Substitutions in an antibody Fv designed against a Pediococcus cyclophilin-like protein

The target is a cyclophilin-like domain-containing protein from Pediococcus: MKITFNESAYLLEPEKNHTAAAIQKKFPQTLTLQRRGDIEYYAKLAFQPVTVGVTTTAQIHAGGLYYYEDWNVLSFQLQGADITPFKMIYLGELESTFVRLLRDAQSELTVKLSND

The starting Fv, numbered sequentially along each chain, is: VH: QVQLQQSGPRLVRPSQTLSLTCAISGDSITTSPAAWSWIRQSPSRGLEWLGRTRYKGSWENDYAVSVKSRITVNPDTSRNQFTLQLNSVTPEDTALYYCARIYGYYPGFDIWGQGTLVTVSS VL: QSALTQPASVSGSPGQSITISCTGTSSDSGRGFIVSWYQQHPDKAPKVLLYENSERASGVSSRFSGSKSGNTASLTISGLQAEDQADYHCSSKGSNNEMVFGGGTKLTVL

Predicted starting complex, target first:
């Protein structure tokens, strides 16, 4: 999986689960990300990936890419958190160089998600 | 506009069950991502979270360790309300009781009921 | 977080800025310290001011701001006004799927 931002590409090895696969089947996707403080960037998906039987977690770590079913969003995490009672689906690890770039980025930005 | 309206008796005798109701208007109790909590306030302990209920395909409940053996939070979808039951009360349970909503996954309590002062005495 | 520590009281004069601290005990790595702040006037329910350390709730004046350094979150009220006289509480995630509150801070406006 490839994340393109400002003409630079960053790679992510997708988690082997049905949600990650369903999201990848809809690539390429151009997403407008919204910033939430120092915690995350997020974007709502135009489709709802399958989630039945997929492992979820309330323990979020910095640098993780997650899917939050309740809002139908991808979440690019900048900070770790315990989000109990809520849970997300882990999709893979963002490159540390990309996370560092996001920490200093503006409140709204555009990324393209594509298959390698 | 989401509002929480509380009701229930204000005087309870020791060893009895404290029971309060929180009616929800302007939102559904099954709203995801919401969680519905009971919180109490006393001069000696300040604000104390007691427990919550949340709908995600089924009802999930979490309770504070300090009251876990005595508490039940019951949702009622047909009346769009949830109740607190606290068994075997003592004068230490005298407090101002609130219901409150958490909405989203990095939450504060964004909507509060009006509060119910419950006195536990013989 | 097993407990959140706040000063019992703070005071200031109209037009001044004041800061209220909320200190947790962090024993975990990888979990951020994330705090919400509430204002409570006498005989009223708490009202949320800030989420996620610094994000103002809808309709909250920009005079209220928040920050965090390590295990200490701070609420700053600038341009203090008489109506700011209230109790202020912080909350965070605790252990065992619980929510925890600070002891509260009484703000007096002289």
């Amino acid at each position: 999986m490839k994340i393109t931002f400002n003409e630079s590409a960053y790679l992510l090895e997708p988690e082997k689960n049905h949600t990650a696969a369903a999201i990848q089947k809809k690539f390429p996707q151009t997403l407008t990300l919204q910033r939430r403080g120092d915690i995350e960037y997020y974007a709502k998906l135009a489709f709802q990936p399958v989630t039945v039987g997929v492992t979820t977690t309330a323990q979020i770590h910095a640098g993780g890419l997650y899917y939050y079913e309740d809002w139908n969003v991808l979440s690019f995490q900048l900070q770790g958190a315990d989000i109990t009672p809520f849970k997300m689906i882990y999709l893979g690890e963002l490159e540390s160089t990309f996370v560092r770039l996001l920490r200093d980025a503006q409140s709204e930005l555009t990324v393209k998600l594509s298959n390698d | 506009q989401v509002q929480l309206q509380q009701s229930g008796p204000r005087l309870v005798r020791p060893s009895q069950t404290l029971s309060l109701t929180c009616a929800i208007s302007g939102d559904s109790i099954t709203t995801s991502p919401a969680a519905w909590s009971w919180i109490r306030q006393s001069p000696s302990r300040g604000l104390e979270w007691l427990g919550r209920t949340r709908y995600k395909g089924s009802w999930e409940n979490d309770y504070a360790v300090s009251v876990k053996s005595r508490i039940t939070v019951n949702p009622d979808t047909s009346r769009n309300q949830f109740t607190l039951q606290l068994n075997s009360v003592t004068p230490e349970d005298t407090a101002l009781y609130y219901c409150a909503r958490i909405y989203g996954y990095y939450p504060g309590f964004d909507i509060w009921g009006q509060g119910t002062l419950v006195t536990v005495s013989s | 977080q097993s407990a959140l520590t706040q000063p019992a009281s703070v005071s200031g004069s109209p037009g001044q800025s004041i800061t209220i601290s909320c200190t947790g005990t962090s024993s975990d790595s990888g979990r951020g310290f994330i705090v919400s702040w509430y204002q409570q006037h006498p005989d009223k329910a708490p009202k949320v001011l800030l989420y996620e350390n610094s994000e103002r709730a809808s309709g909250v004046s920009s005079r209220f701001s928040g920050s965090k350094s390590g295990n200490t979150a701070s609420l700053t009220i600038s341009g203090l006004q008489a109506e700011d006289q209230a109790d202020y509480h912080c909350s965070s995630k605790g252990s065992n799927n619980e929510m925890v509150f600070g002891g509260g801070t009484k703000l007096t406006v002289l």

Nothing is measured in the laboratory; every structure and effect is a computed prediction.

Design 1 carries heavy p.Tyr106Phe in CDR-H3, where the tyrosine lies against target Ile39, Ala81 and Ile83 and hydrogen bonds to Gln77. This binder is predicted to be a far weaker hit than the starting Fv, which remains the working design. The variant cannot be placed reliably on the target. Phenylalanine lacks only the hydroxyl, suggesting that a polar tip on this ring matters.

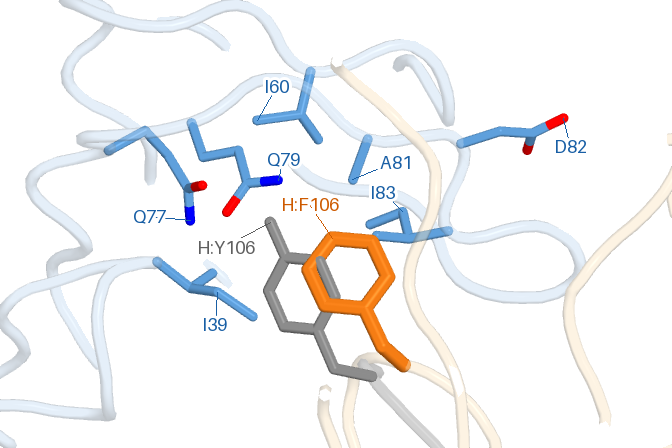
Heavy p.Tyr106Phe overlaid on the earlier pose near target Ile39, Gln77 and Ile83, with the old side chain gray, the new one orange and target residues blue. The close-ups each come from a single predicted structure, whose polar contacts are dashed; the text goes by what most predictions agree on, which may be fewer bonds.

Design 2 combines heavy p.Ser32Tyr, heavy p.Tyr106Arg and light p.Arg31His. Heavy Ser32 in CDR-H1 hydrogen bonds to target Asp70, heavy Tyr106 sits as described, and light Arg31 in CDR-L1 grazes target Gly80 to Asp82. The predicted effect is a far looser hold. No dependable binding arrangement emerges, so blame cannot be assigned, although design 1 makes the loss of the tyrosine a plausible contributor.

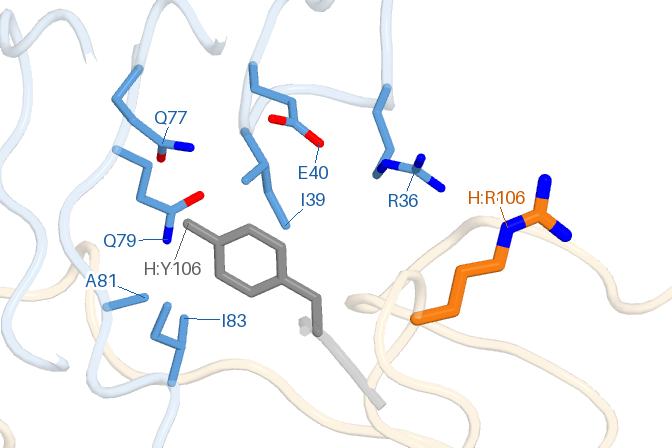
Heavy p.Tyr106Arg overlaid on the earlier pose near target Arg36, Ile39, Glu40 and Gln77.

Design 3 carries heavy p.Pro33Thr in CDR-H1, where the proline touches target Tyr68, Asp70, Trp71 and Phe86. The modelled variant seems to bind more strongly and becomes the working design. Threonine keeps only the contacts with target Asp70 and Trp71, while heavy Arg54 gains a hydrogen bond to the backbone of target Pro85. A small residue without proline's rigidity may let neighbouring loops settle more favorably.

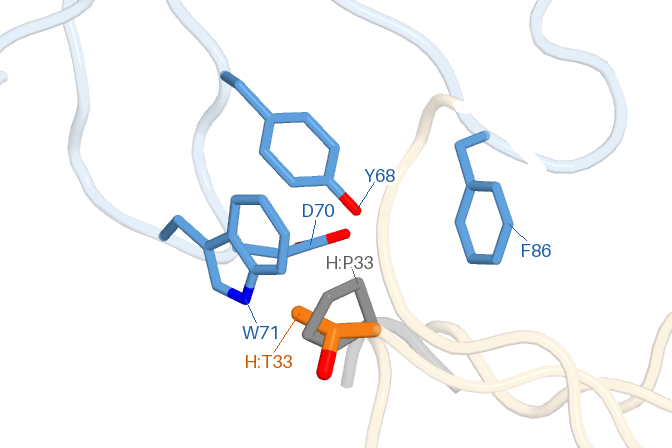
Heavy p.Pro33Thr with target Tyr68, Asp70, Trp71 and Phe86.

Design 4 carries heavy p.Pro107Gln, at a CDR-H3 position with no consistent target contact. The binder is predicted to be a stronger hit than the working design, and the substitution is kept. Glutamine only brushes target Asp82 and Ile83. Elsewhere, heavy Ala35 and Arg52 gain packing along target Thr84 to Phe86, while heavy Tyr106 loses target Ile39, Gln77 and Ala81. The benefit may come from a change in loop shape, and the bond to target Gln77 appears dispensable in this setting.

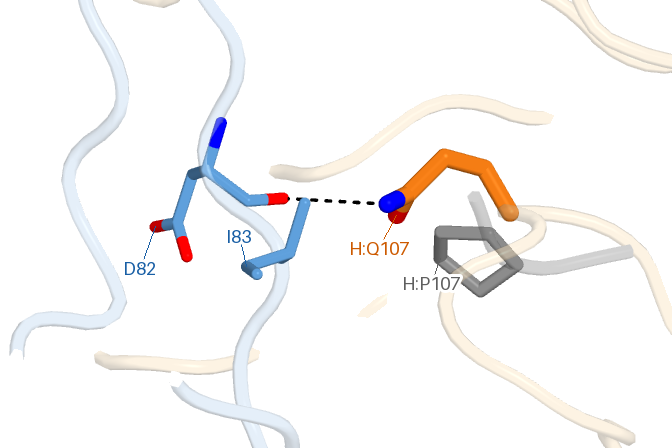
Heavy p.Pro107Gln with target Asp82 and Ile83.

Design 5 carries heavy p.Ala35Leu in CDR-H1, where the alanine rests on target Pro85 and Phe86. The computed hold is looser than that of the working design. Leucine touches the same pair, but heavy Arg52 loses target Thr84, heavy Arg54 loses its packing on target Pro85, and heavy Glu60 loses a salt bridge to target Lys87. The added bulk probably displaces CDR-H2 from this target loop.

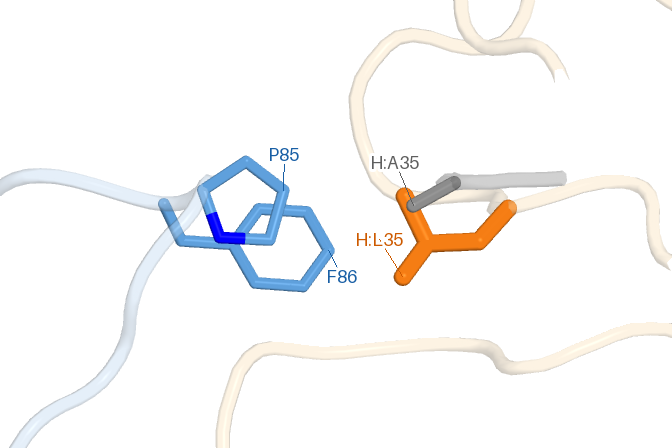
Heavy p.Ala35Leu with target Pro85 and Phe86.

Design 6 carries light p.Arg31Asn. In the working design, this arginine touches target Asp82 and shares a backbone hydrogen bond with target Ala81. The variant is expected to bind about as strongly and is not adopted. Asparagine lies against target Gly80 instead, apparently an even exchange.

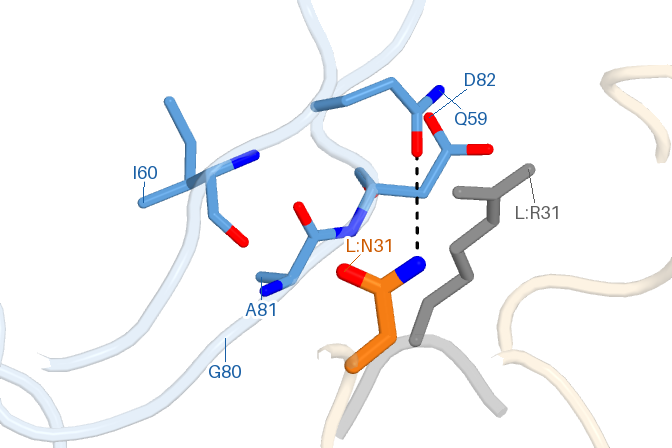
Light p.Arg31Asn with target Gly80, Ala81 and Asp82.

Design 7 combines light p.Arg31Asn, p.Phe33Leu and p.Asn97Gly. Light Arg31 sits as just described, light Phe33 in CDR-L1 grazes target Gln79, and light Asn97 in CDR-L3 contacts target Thr84. This binder is a stronger predicted hit, and all three substitutions enter the working design. Light Asn31 packs against target Gly80 and Ala81 and hydrogen bonds to the latter's backbone, whereas light Leu33 and Gly97 make only glancing contacts. Heavy Tyr106 gains packing on target Ile39 and Glu40, although heavy Ala35 and Arg52 lose some of theirs. Because light p.Arg31Asn alone is neutral, the gain presumably needs at least one of its companions, but none can be singled out.

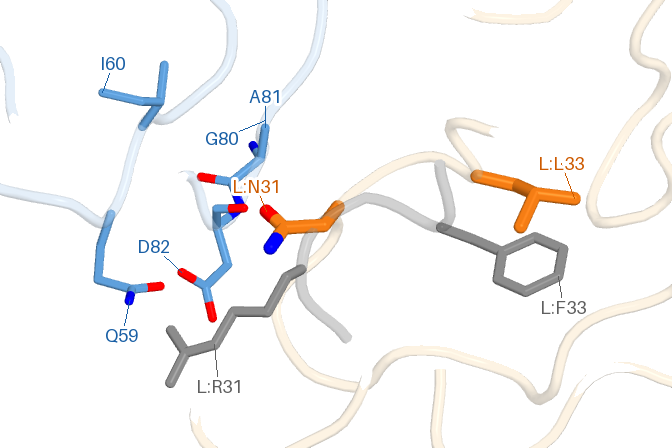
Light p.Arg31Asn and p.Phe33Leu with target Gly80, Ala81 and Asp82.

Design 8 carries heavy p.Lys56Arg in CDR-H2, where the lysine forms salt bridges with target Glu69 and Asp70. The predicted hold is far looser than that of the working design. Arginine preserves both bridges, but heavy Arg54 loses its hydrogen bond to target Pro85, and heavy Glu60 its bridge to target Lys87. The broader guanidinium group may shift the loop, though the contacts do not explain so large a drop.

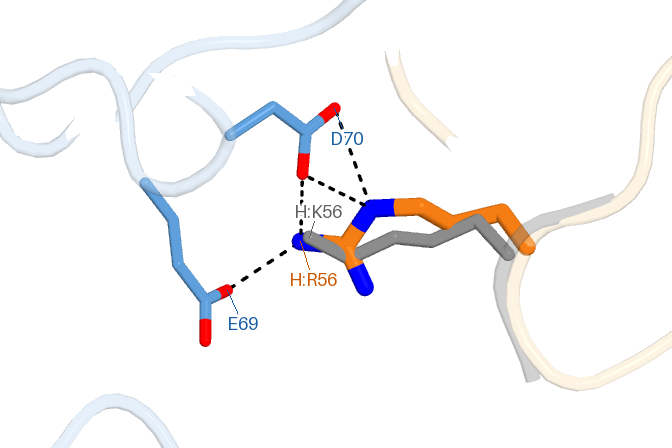
Heavy p.Lys56Arg with target Glu69 and Asp70.

Design 9 carries heavy p.Tyr105Asp in CDR-H3. The tyrosine hydrogen bonds to target Glu40 and nestles among target Tyr68, Trp71, Ile83, Phe86 and Met88. As modelled, the variant seems to bind less strongly than the working design. Aspartate gains a salt bridge to target Arg36 but approaches the like charge of target Glu40, and packs only against target Tyr68 and Ile83. The new ion pair probably cannot replace a ring in this largely hydrophobic pocket.

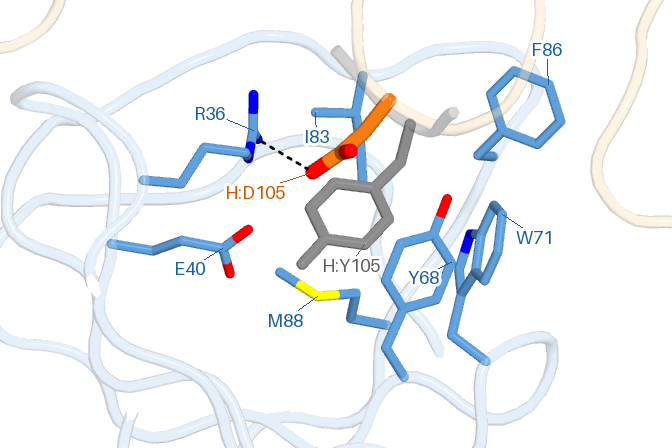
Heavy p.Tyr105Asp with target Arg36, Glu40, Tyr68, Trp71 and Phe86.

Design 10 carries heavy p.Thr33Phe, where the threonine touches target Asp70 and Trp71. The binder is predicted to be a weaker hit than the working design. Phenylalanine reaches no additional partners, while heavy Tyr105 loses target Phe86 and heavy Tyr106 loses target Ile39. A large ring here may disturb the seating of CDR-H3.

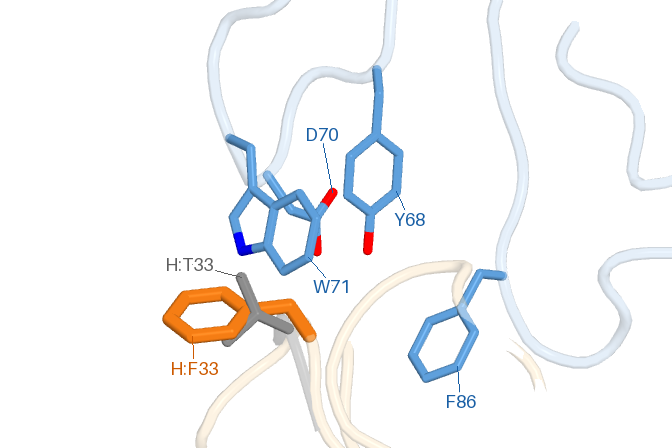
Heavy p.Thr33Phe with target Tyr68, Asp70, Trp71 and Phe86.

Design 11 combines heavy p.Arg52Lys in CDR-H2, heavy p.Ile102Arg in CDR-H3 and light p.Ile34Asn in CDR-L1. The original residues lie against target Pro85, Phe86 and Ile39, respectively. The computed effect is a far looser hold than that of the working design. The complex is too uncertain for contacts to be read. Replacing two isoleucines that face hydrophobic partners with charged or polar residues is a likely cause, but the substitutions are not tested separately.

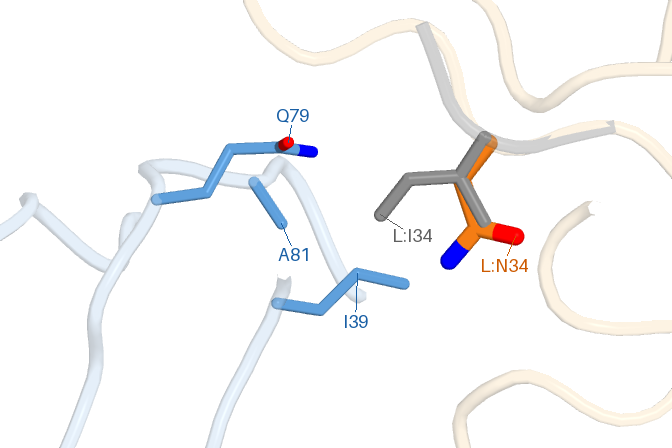
Light p.Ile34Asn overlaid on the earlier pose near target Ile39, Gln79 and Ala81.

Design 12 carries heavy p.Tyr106Asp. The tyrosine now contacts target Arg36, Ile39, Glu40, Ala81 and Ile83 and hydrogen bonds to Gln77. The variant is expected to bind less strongly than the working design. Aspartate merely skims target Arg36, and heavy Gln107 loses the contacts it has by now formed with target Thr84 and Phe86. The short acid probably leaves the site underfilled; the contacts do not explain why phenylalanine, in an earlier background, costs more.

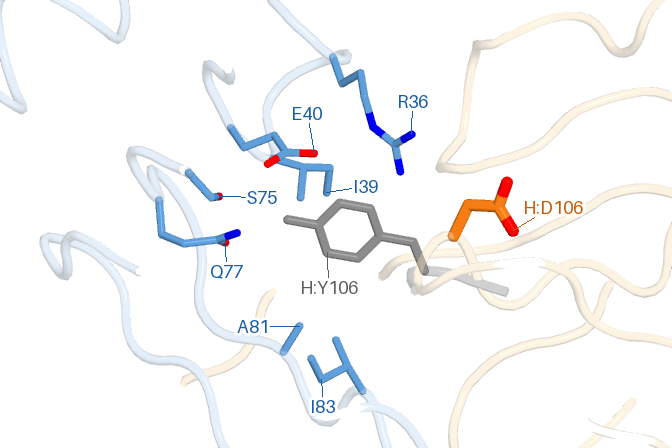
Heavy p.Tyr106Asp with target Arg36, Ile39, Glu40 and Gln77.

Design 13 carries heavy p.Arg52Tyr, where the arginine rests on target Pro85. This binder is a weaker predicted hit than the working design. Tyrosine keeps that contact, but the links from heavy Arg54 to the target Pro85 backbone and from heavy Glu60 to target Lys87 disappear, as in design 8. A rigid ring may fit the CDR-H2 polar network less well than arginine.

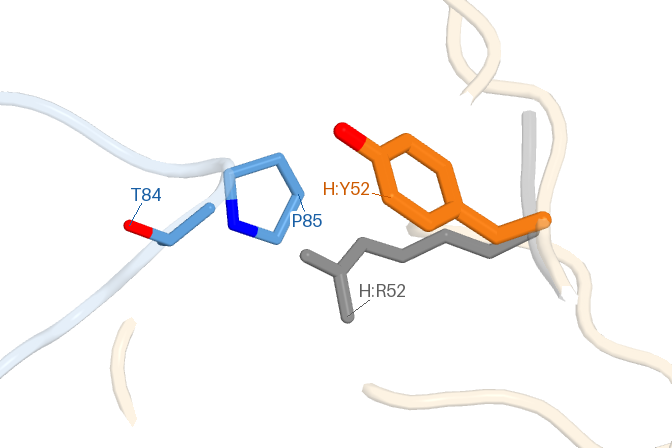
Heavy p.Arg52Tyr with target Thr84 and Pro85.

Design 14 carries light p.Lys93Arg in CDR-L3, where the lysine touches target Asp82 and hydrogen bonds to the backbone of target Thr84. The predicted hold is looser than that of the working design. Arginine keeps both interactions and adds target Ile83, but heavy Gln107 loses its own bond to target Thr84, and heavy Tyr106 loses target Glu40. The larger head group may crowd a stretch of backbone that both chains use.

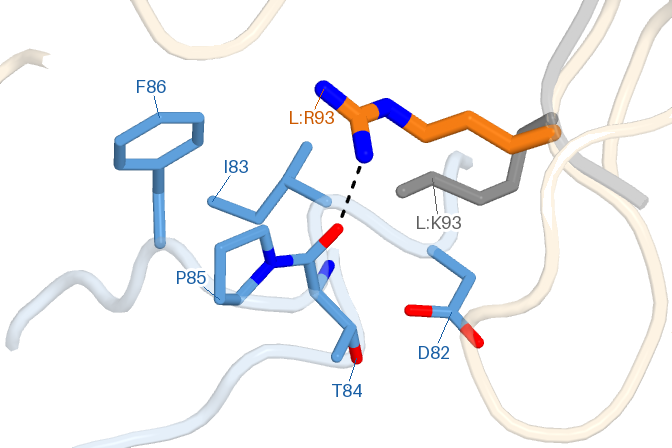
Light p.Lys93Arg with target Asp82, Ile83 and Thr84.

Design 15 combines heavy p.Arg52Trp, heavy p.Arg54Val and light p.Glu52Trp. Both arginines touch target Pro85; heavy Arg54 also bonds to its backbone, contacts target Phe86 and pairs with target Asp70. Light Glu52 in CDR-L2 forms a salt bridge with target Arg36 and touches target Ile39. The modelled variant seems to bind less strongly than the working design. Heavy Trp52 lies on target Thr84 and Pro85, heavy Val54 on target Pro85, and light Trp52 on target Ile39. Both salt bridges vanish, as do those to target Glu69 and Lys87, which probably outweighs the new packing, though no single substitution can be blamed.

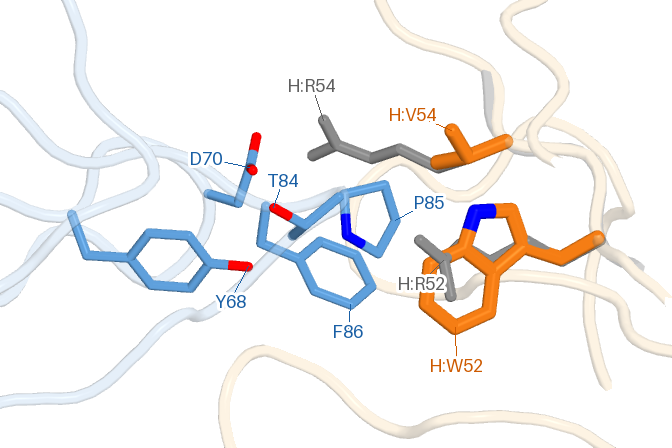
Heavy p.Arg54Val and p.Arg52Trp with target Asp70, Thr84, Pro85 and Phe86.

The best overall is design 7, carrying heavy p.Pro33Thr and p.Pro107Gln with light p.Arg31Asn, p.Phe33Leu and p.Asn97Gly. Its interface is modelled with confidence, and it is predicted to bind far more strongly than the starting Fv.

Its sequence is: VH: QVQLQQSGPRLVRPSQTLSLTCAISGDSITTSTAAWSWIRQSPSRGLEWLGRTRYKGSWENDYAVSVKSRITVNPDTSRNQFTLQLNSVTPEDTALYYCARIYGYYQGFDIWGQGTLVTVSS VL: QSALTQPASVSGSPGQSITISCTGTSSDSGNGLIVSWYQQHPDKAPKVLLYENSERASGVSSRFSGSKSGNTASLTISGLQAEDQADYHCSSKGSNGEMVFGGGTKLTVL

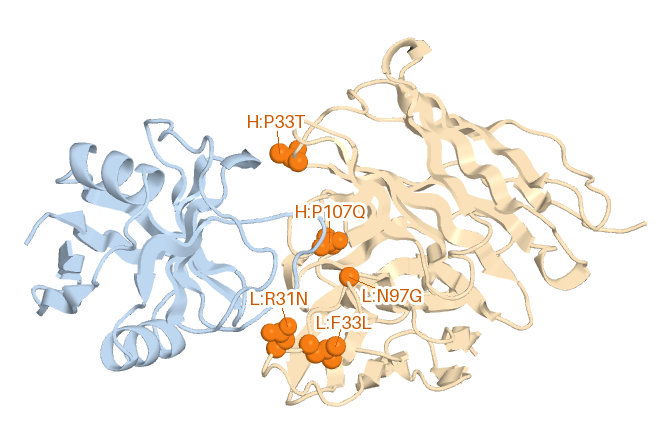
The whole final complex, with the target pale blue, the binder pale orange and side chains that differ from the start as orange spheres.

Against this target, the predictions favor tyrosines at heavy 105 and 106, the first filling the pocket around target Tyr68, Trp71 and Phe86, the second lying between target Ile39 and Ile83, and each offering a hydrogen bond. Isoleucines at heavy 102 and light 34 extend the hydrophobic contact. Complementary charges surround it: heavy Arg54 and Lys56 at the acidic patch of target Glu69 and Asp70, heavy Glu60 at target Lys87, and light Glu52 at target Arg36. The backbone from target Ala81 to Thr84 suits hydrogen bonding side chains, here light Asn31, light Lys93 and heavy Gln107. The predictions also prefer threonine at heavy 33 and glutamine at heavy 107 to proline. They disfavor replacing either tyrosine, adding bulk at heavy 33 or 35, exchanging heavy Arg52 for an aromatic residue, and using arginine for lysine at heavy 56 or light 93, where keeping the direct contacts is not enough to preserve those of the neighbours.